# Fitting a helical minibinder to ribosomal protein L6

A surface that mixes oily and charged side chains poses a chemical problem: a binder must cover the former without stranding the latter away from water. Here that surface belongs to 50S ribosomal protein L6 from Neorickettsia.

Target sequence: MSRVGESSIDISGLDCSFERSTGVVRFSSGEVSVSHSLPGGIFCEVSAGRIQLSAEDDSMSMLLGLHRSLLNNIACGLRKKFQRRLVLNGVGYKAEVRGRYLILYLGYTHNIKYFIFDAVSITAVKPTELLVESSDKHVLGLVVSDLCSLRRYDPYKGKGIFPSDVVMPRKEAKKK

Starting binder: SELQDLRNNARLAGLLVRHQTRALLDFIDKVEREGPGDPQAAISRIRNMTRKIIRVPEQFRGFAEELIALIEEKARQ

A model of the two together, with the target as the first chain:
Amino acid sequence: MSRVGESSIDISGLDCSFERSTGVVRFSSGEVSVSHSLPGGIFCEVSAGRIQLSAEDDSMSMLLGLHRSLLNNIACGLRKKFQRRLVLNGVGYKAEVRGRYLILYLGYTHNIKYFIFDAVSITAVKPTELLVESSDKHVLGLVVSDLCSLRRYDPYKGKGIFPSDVVMPRKEAKKK
Amino acid sequence: SELQDLRNNARLAGLLVRHQTRALLDFIDKVEREGPGDPQAAISRIRNMTRKIIRVPEQFRGFAEELIALIEEKARQ
Repeated sequence: MSRVGESSIDISGLDCSFERSTGVVRFSSGEVSVSHSLPGGIFCEVSAGRIQLSAEDDSMSMLLGLHRSLLNNIACGLRKKFQRRLVLNGVGYKAEVRGRYLILYLGYTHNIKYFIFDAVSITAVKPTELLVESSDKHVLGLVVSDLCSLRRYDPYKGKGIFPSDVVMPRKEAKKK
Repeated sequence: SELQDLRNNARLAGLLVRHQTRALLDFIDKVEREGPGDPQAAISRIRNMTRKIIRVPEQFRGFAEELIALIEEKARQ
């Protein structure tokens, strides 16, 4: 009879495999790889974005918990999230997260309701600043670009949604 | 308008699916060219990539259904 550990371990963004004949769990993230050996009688099941430990019998309960903690620490240490901060500049411009939605107040008559897919994380650090994160650099770029397109930076007024780490130039109508 | 919200989110959903599908295809091509290395790791990665691809339209459908219901409610006023 096997016993399942408490909760599964989040391995989003990691490649993970378990070799039953050796008891070795291998994690990798890009160029970095880490292995951990499980004692006999403890098994690992790998599924989409999660892993679950189990033991042959109840006598191994403490050992199961120990190795779950060790694997979780390894996974947490290897998980990297690419991130970008966005600024909302303009009178009355702000954003808030409500459940799975980002609500954007961008001066339009309709407040924009933007769905947050699982591939990306968006949080409002403050009403005028968003933190966008993803384990996939290309996904981050897609979402950042898409958010900026909701109100493109206007260099004449200095308004819009734009990355906080980029100096956005101002322009003036100088001809006369 | 709610239709503009639907348009914006449908566009993003399409871009995400396209990217994630390309990533899966690239990985499959690599495995065919170079071999899988650790076979269990390769299988696990393919499963994870496939689930990520499927998750996007699942989430979009939920969003779209909620938005359509709101539009229908407003039309009854």

Every structure and effect described here comes from a computed prediction of the interface, not from measurement. Each variant is compared with the parent sequence, the best design so far. Mutated residues always belong to the binder.

## Variant 1

What's the verdict on histidine 19 to tyrosine, glutamine 20 to arginine and glutamine 59 to glutamate? His19 hydrogen-bonds to target Asp136, Gln20 grazes target Ala119, and Gln59 hydrogen-bonds to target Asp118.

Result: Unfavourable, with weaker predicted binding. Tyr19 adds contact with target Val139. Glu59 pairs with target Arg100 but sits near Asp118, where repulsion may offset that gain.

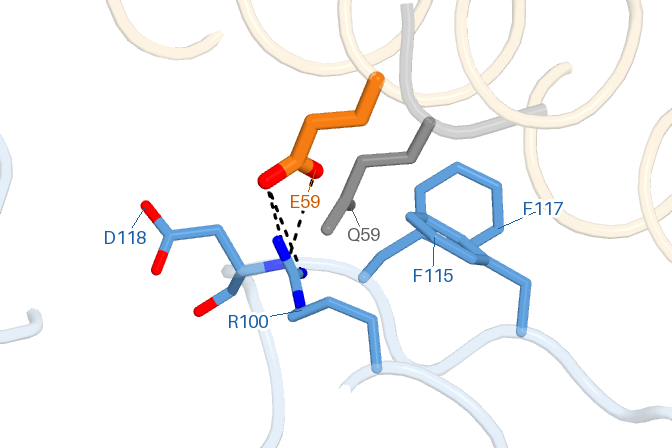
Glutamine 59 to glutamate near target Arg100 and Asp118, with the old side chain gray, the new orange and target residues blue. In every panel, a dashed line is a polar contact in that particular model; the text follows the consensus of the predictions, so the two can differ.

## Variant 2

Are glutamine 4 to glutamate, histidine 19 to tyrosine and phenylalanine 63 to alanine bad news? Gln4 has no steady partner, His19 touches target Asp136 and His138, and Phe63 covers target Tyr101, Lys113 and Phe115.

Result: No, they are good news for predicted binding, and this becomes the parent sequence. Tyr19 keeps the Asp136 hydrogen bond and reaches target Val139 and Leu142, plausibly burying more nonpolar surface. Ala63 touches only Phe115, and Glu4 grazes target His110. No single mutation can take the credit.

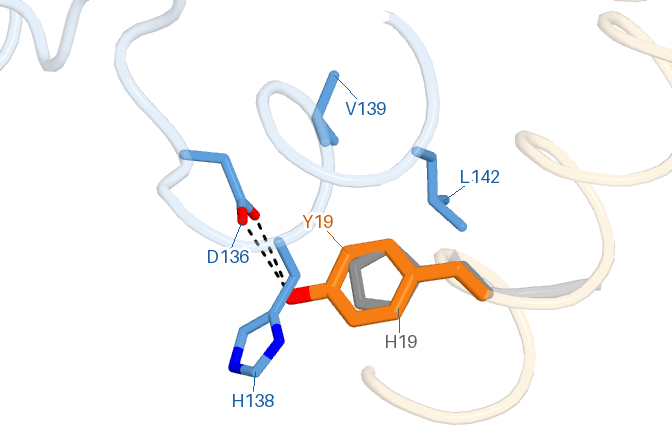
Histidine 19 to tyrosine beside target Asp136, His138, Val139 and Leu142.

## Variant 3

How do aspartate 38 to valine, alanine 41 to asparagine and glutamate 66 to isoleucine rank? Asp38 and Glu66 hydrogen-bond to target His67 and Tyr101 respectively, while Ala41 skims target His36.

Result: Far below the parent sequence, with no reliable complex predicted. Valine and isoleucine side chains cannot make those hydrogen bonds, a possible cause.

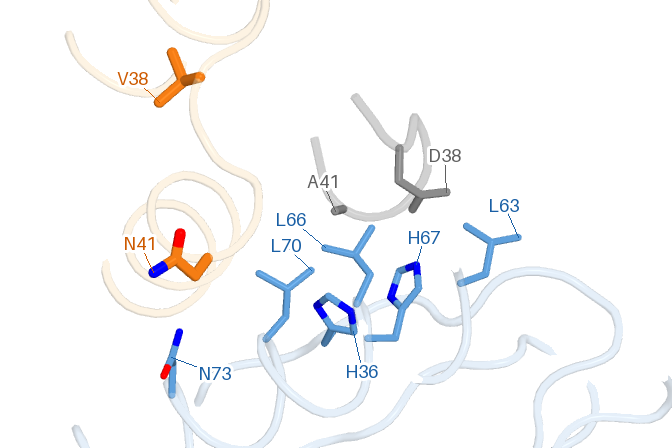
Aspartate 38 to valine and alanine 41 to asparagine, overlaid near target His36 and His67.

## Variant 4

Do leucine 15 to lysine, valine 56 to threonine and glutamine 59 to glutamate gain binding? On the target, Leu15 brushes Leu142 and Asp146, Val56 rests against Phe117, and Gln59 bonds to Asp118.

Result: No, predicted binding is about the same, and the parent sequence stays. Thr56 still meets Phe117. Salt bridges from Lys15 to Asp146 and from Glu59 to target Arg100 may balance repulsion from Asp118.

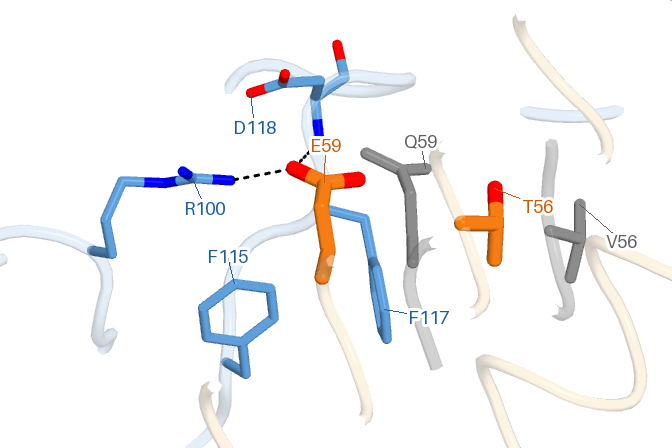
Glutamine 59 to glutamate and valine 56 to threonine near target Arg100, Phe117 and Asp118.

## Variant 5

What's the verdict on asparagine 9 to leucine, leucine 12 to isoleucine and arginine 51 to glutamine? On the target, Asn9 bonds to the Phe115 backbone, Leu12 contacts Tyr114, Phe117, Val143 and Asp146, and Arg51 lies near Arg26.

Result: Favourable: predicted binding improves, and all three mutations carry forward. Leu9 trades the hydrogen bond for packing against both phenylalanines, Ile12 keeps the same partners, and Gln51 removes a like-charge encounter. Better nonpolar coverage and less repulsion may both contribute.

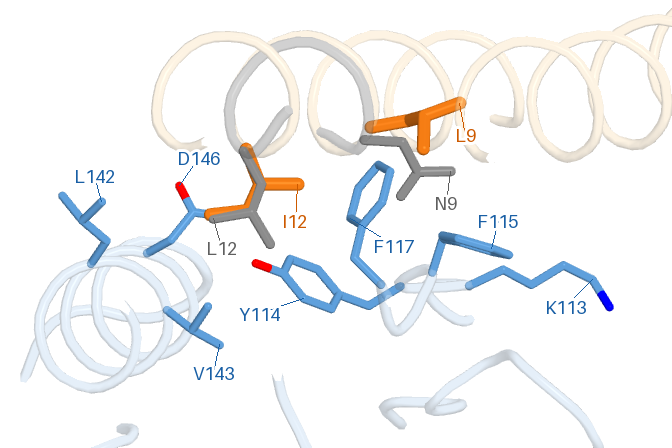
Leucine 12 to isoleucine and asparagine 9 to leucine against target Tyr114, Phe115 and Phe117.

## Variant 6

Are alanine 13 to aspartate, asparagine 48 to tyrosine and glutamate 66 to aspartate bad news? On the target, Ala13 touches Phe117, Asn48 bonds to the Ser35 backbone, and Glu66 bonds to Tyr101.

Result: Yes, very bad news: the prediction finds no dependable binding arrangement. Burying a carboxylate against Phe117 is probably costly, and both hydrogen bonds may suffer.

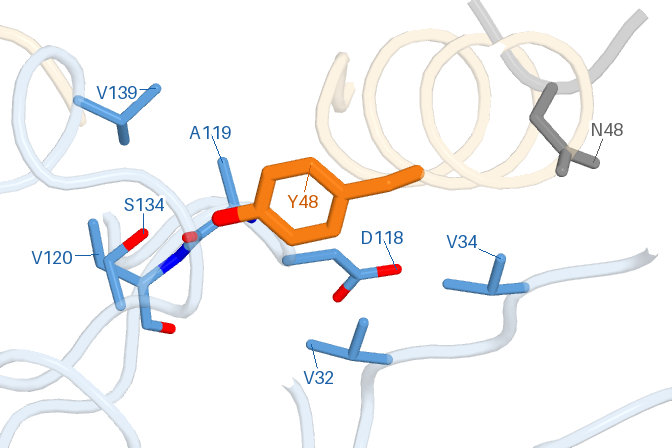
Asparagine 48 to tyrosine, overlaid near target Val32 and Val34.

## Variant 7

Where do asparagine 8 to glutamate, isoleucine 12 to leucine and leucine 70 to glutamate rank? On the target, Asn8 grazes Tyr114 and Leu150, Ile12 spans Tyr114, Phe117, Val143 and Asp146, and Leu70 leans on Lys113.

Result: Below the parent sequence in predicted binding. Glu70 forms a salt bridge with Lys113, but Leu12 loses Val143 and Asp146. Glu8 packs more closely while bringing negative charge near Asp146, a likely penalty.

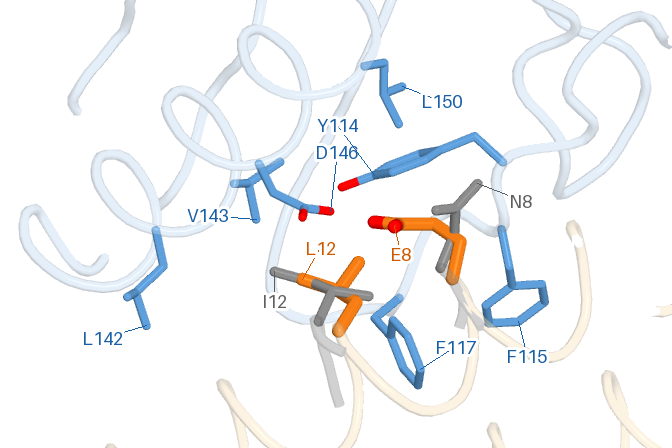
Isoleucine 12 to leucine and asparagine 8 to glutamate near target Tyr114, Val143 and Asp146.

## Variant 8

Do arginine 11 to phenylalanine, alanine 63 to methionine and glutamate 66 to lysine gain binding? Arg11 pairs with target Asp146, Ala63 touches target Phe115, and Glu66 bonds to target Tyr101.

Result: No, predicted binding falls sharply. Met63 reaches Tyr101, but the binder shifts and loses contacts with target His110. The salt bridge and Tyr101 hydrogen bond also vanish, probably outweighing the added packing.

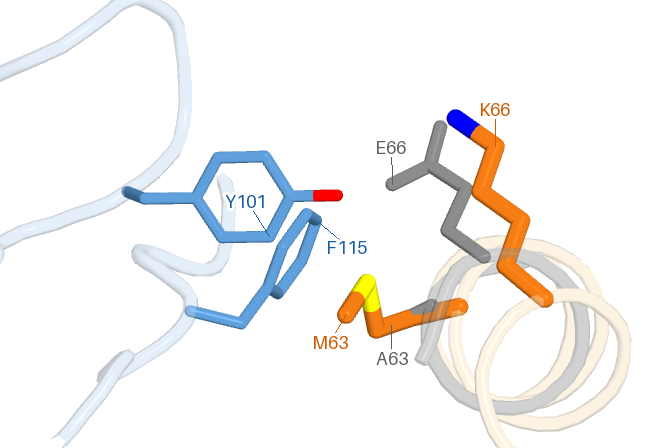
Alanine 63 to methionine and glutamate 66 to lysine beside target Tyr101 and Phe115.

## Variant 9

What's the verdict on glutamate 2 to proline, glutamine 59 to methionine and alanine 63 to glycine? The old residues touch target His110, Asp118 and Phe115 respectively.

Result: Strongly unfavourable, with no trustworthy placement predicted. Methionine lacks glutamine's hydrogen-bonding amide and glycine may loosen the second helix, though the cause remains uncertain.

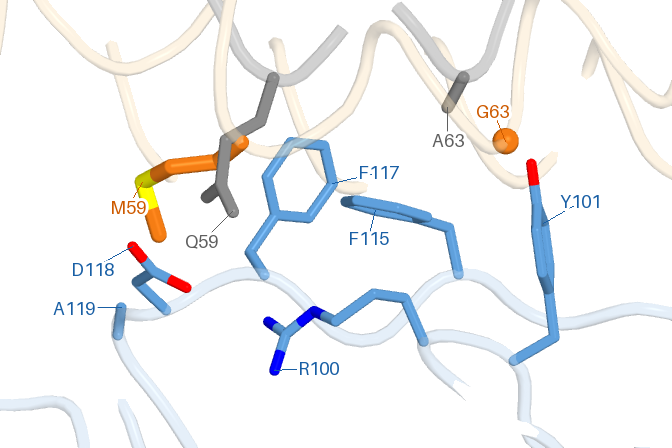
Glutamine 59 to methionine and alanine 63 to glycine, overlaid near target Phe115 and Asp118.

## Variant 10

Are aspartate 5 to asparagine, arginine 11 to histidine and glutamate 66 to lysine bad news? On the target, Asp5 bonds to His110 and the Lys113 backbone, Arg11 to Asp146, and Glu66 to Tyr101.

Result: Yes, binding is predicted to weaken. Asn5 holds only Lys113, His11 replaces the salt bridge with a hydrogen bond, and Lys66 has no steady partner. A new bond from binder Arg47 to target Ser37 apparently cannot compensate.

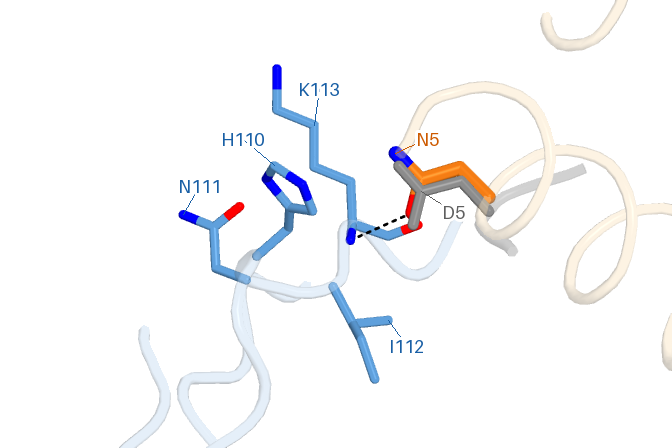
Aspartate 5 to asparagine beside target His110 and Lys113.

## Variant 11

How do aspartate 5 to asparagine, arginine 11 to glycine and valine 56 to threonine rank? The old residues engage target His110, Asp146 and Phe117 respectively.

Result: Below the parent sequence in modelled binding. Thr56 retains Phe117, so the lost His110 hydrogen bond and Asp146 salt bridge seem likelier causes.

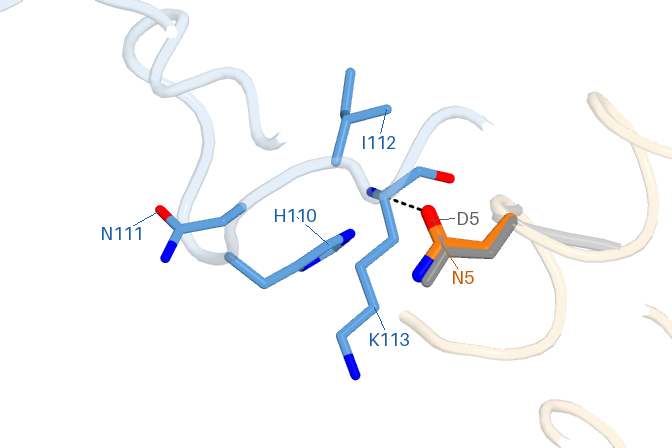
Aspartate 5 to asparagine along target His110 through Lys113.

## Variant 12

Do serine 1 to aspartate, glutamine 40 to glutamate and glutamine 59 to glutamate gain binding? Ser1's backbone bonds to target His110, Gln40 brushes target Ser37, and Gln59 bonds to target Asp118.

Result: No, they lose predicted binding. Asp1 keeps the backbone bond, and Glu59 pairs with target Arg100 but remains near Asp118. The binder shifts, bringing its Arg55 near Arg100 and parting its Asp5 from His110. Both like-charge encounters may hurt.

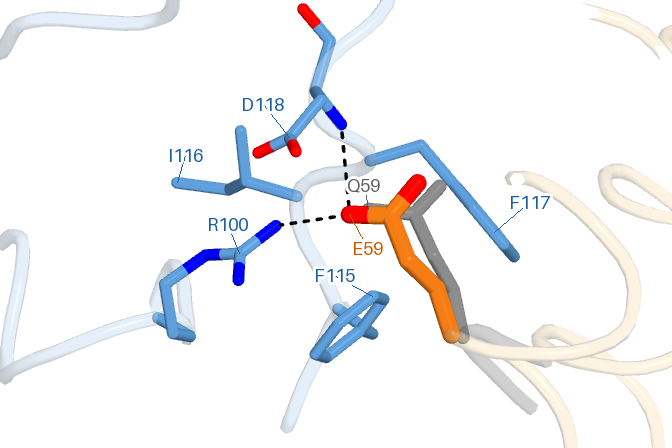
Glutamine 59 to glutamate among target Arg100, Phe115, Phe117 and Asp118.

## Variant 13

What's the verdict on alanine 13 to aspartate, tyrosine 19 to phenylalanine and glutamate 66 to aspartate? On the target, Ala13 meets Phe117, Tyr19 bonds to Asp136, and Glu66 bonds to Tyr101.

Result: Very unfavourable, and no convincing complex is predicted. Phenylalanine lacks tyrosine's hydroxyl, but the two mutations shared with variant 6 could explain the loss by themselves.

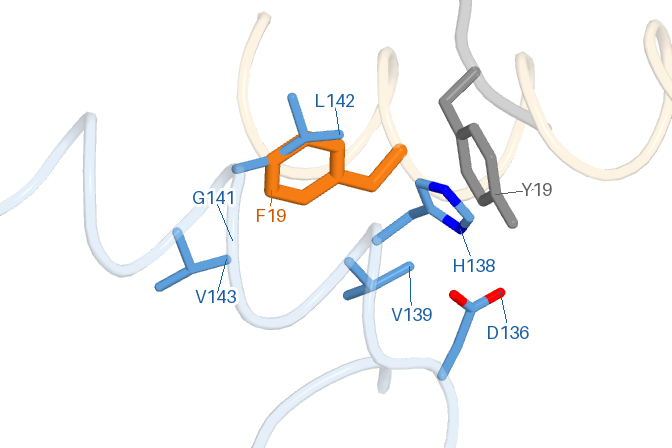
Tyrosine 19 to phenylalanine, overlaid near target Asp136, His138 and Leu142.

## Variant 14

Are serine 1 to asparagine, isoleucine 12 to glutamine and valine 56 to isoleucine bad news? On the target, Ser1 bonds to His110, Ile12 reaches from Tyr114 to Val143 and Asp146, and Val56 touches Phe117.

Result: Yes, computed binding weakens. Ile56 retains Phe117, but His110 contacts fade. Gln12 bonds to the target Phe115 backbone while losing Val143 and Asp146, suggesting that an amide fits this largely nonpolar spot less well.

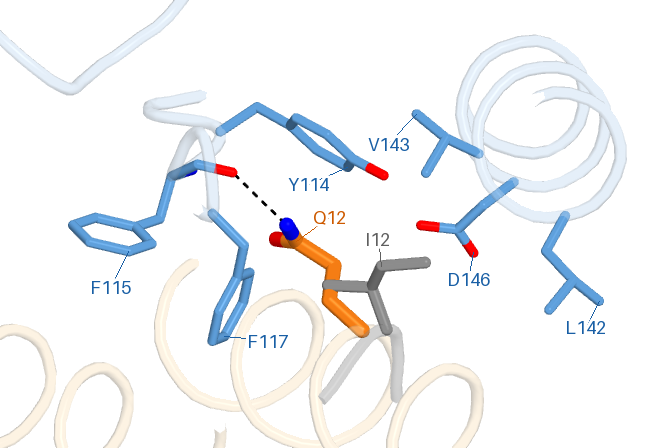
Isoleucine 12 to glutamine among target Tyr114, Phe115, Phe117 and Val143.

## Variant 15

Where do aspartate 5 to glutamine, tyrosine 19 to lysine and asparagine 48 to tyrosine rank? The old residues hydrogen-bond to target His110, Asp136 and Ser35 respectively.

Result: Far below the parent sequence in predicted binding. The binder shifts, Gln5 loses its hydrogen bonds, and Tyr48 finds no steady partner. Lys19 forms a salt bridge with Asp136 but gives up target Val139 and Leu142. These scattered losses probably add up.

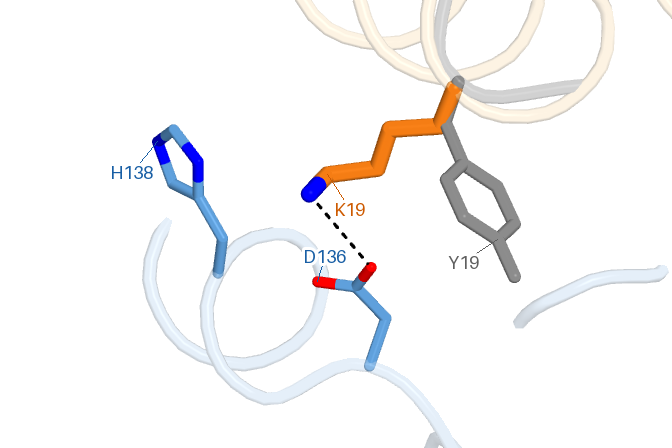
Tyrosine 19 to lysine beside target Asp136 and His138.

## Variant 16

Do asparagine 8 to alanine, leucine 9 to isoleucine and glutamine 20 to aspartate gain binding? Leu9 covers target Phe115 and Phe117, while Asn8 and Gln20 make only glancing contacts.

Result: No, the predicted loss is large, and the binder cannot be placed reliably. Isoleucine's branching might fit poorly, but the contacts offer no clear explanation.

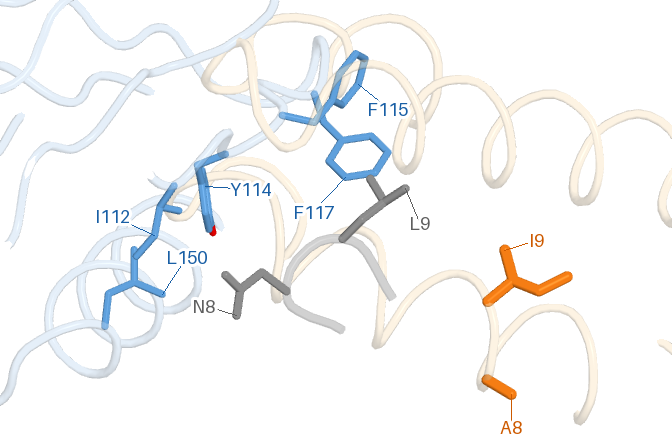
Asparagine 8 to alanine and leucine 9 to isoleucine, overlaid near target Tyr114, Phe115 and Phe117.

## Variant 17

What's the verdict on arginine 11 to valine, glutamine 59 to lysine and phenylalanine 60 to isoleucine? On the target, Arg11 pairs with Asp146, Gln59 bonds to Asp118, and Phe60 skims Phe117.

Result: Strongly unfavourable, with no settled arrangement predicted. Valine cannot form the salt bridge, and Lys59 might be repelled by target Arg100.

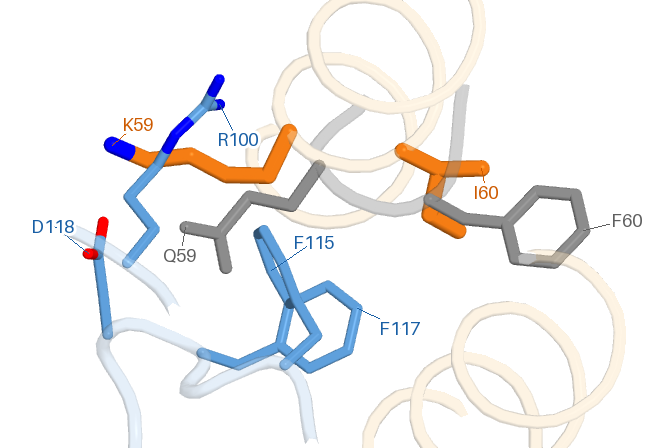
Glutamine 59 to lysine and phenylalanine 60 to isoleucine near target Arg100, Phe117 and Asp118.

## Variant 18

Are valine 56 to threonine, glutamine 59 to glutamate and alanine 63 to leucine bad news? The old residues contact target Phe117, Asp118 and Phe115 respectively.

Result: Yes, predicted binding is much weaker. Leu63 reaches target Tyr101, the binder shifts, and Glu59 faces Asp118 without a salt bridge to target Arg100. Variant 4 tolerates the first two mutations in another background, so extra bulk at 63 is a plausible suspect.

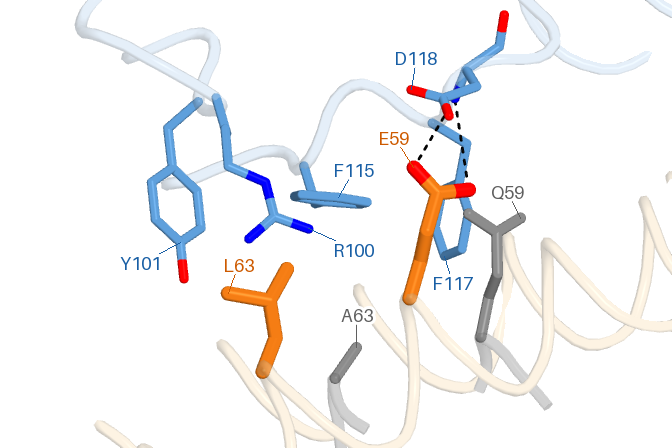
Glutamine 59 to glutamate and alanine 63 to leucine near target Tyr101, Phe115 and Asp118.

## What does this target want from a binder?

The best design is variant 5, which also carries the mutations of variant 2. Its interface is confidently modelled, and it is predicted to bind better than the starting binder.

Final sequence: SELEDLRNLARIAGLLVRYQTRALLDFIDKVEREGPGDPQAAISRIRNMTQKIIRVPEQFRGAAEELIALIEEKARQ

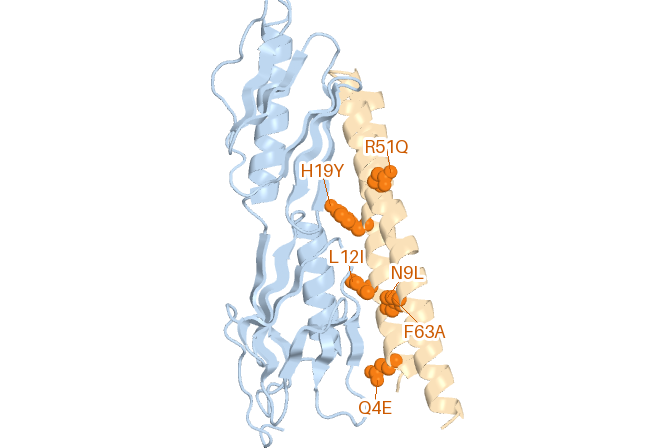
The final complex, with the target pale blue, the binder pale orange and side chains that differ from the start as orange spheres.

The predictions favor a nonpolar core, with binder Leu9, Ile12, Ala13, Leu16 and Val56 around target Phe117, and a small Ala63 against target Phe115. Binder Tyr19 suits a mixed patch, bonding to target Asp136 while covering target Val139 and Leu142.

Around that core, they favor matched polar partners: binder Asp5 with target His110 and Lys113, binder Arg11 with target Asp146, binder Asn48 with target Ser35, binder Arg55 and Gln59 with target Asp118, and binder Glu66 with target Tyr101.

They disfavor acids at binder positions 8 and 13, a polar residue at 12, bulk or glycine at 63, and replacing Asp5, Arg11 or Glu66. Glutamate at 59 appears in no improved variant, even when it adds a salt bridge. Because the mutations come in groups, each single-position preference remains an inference.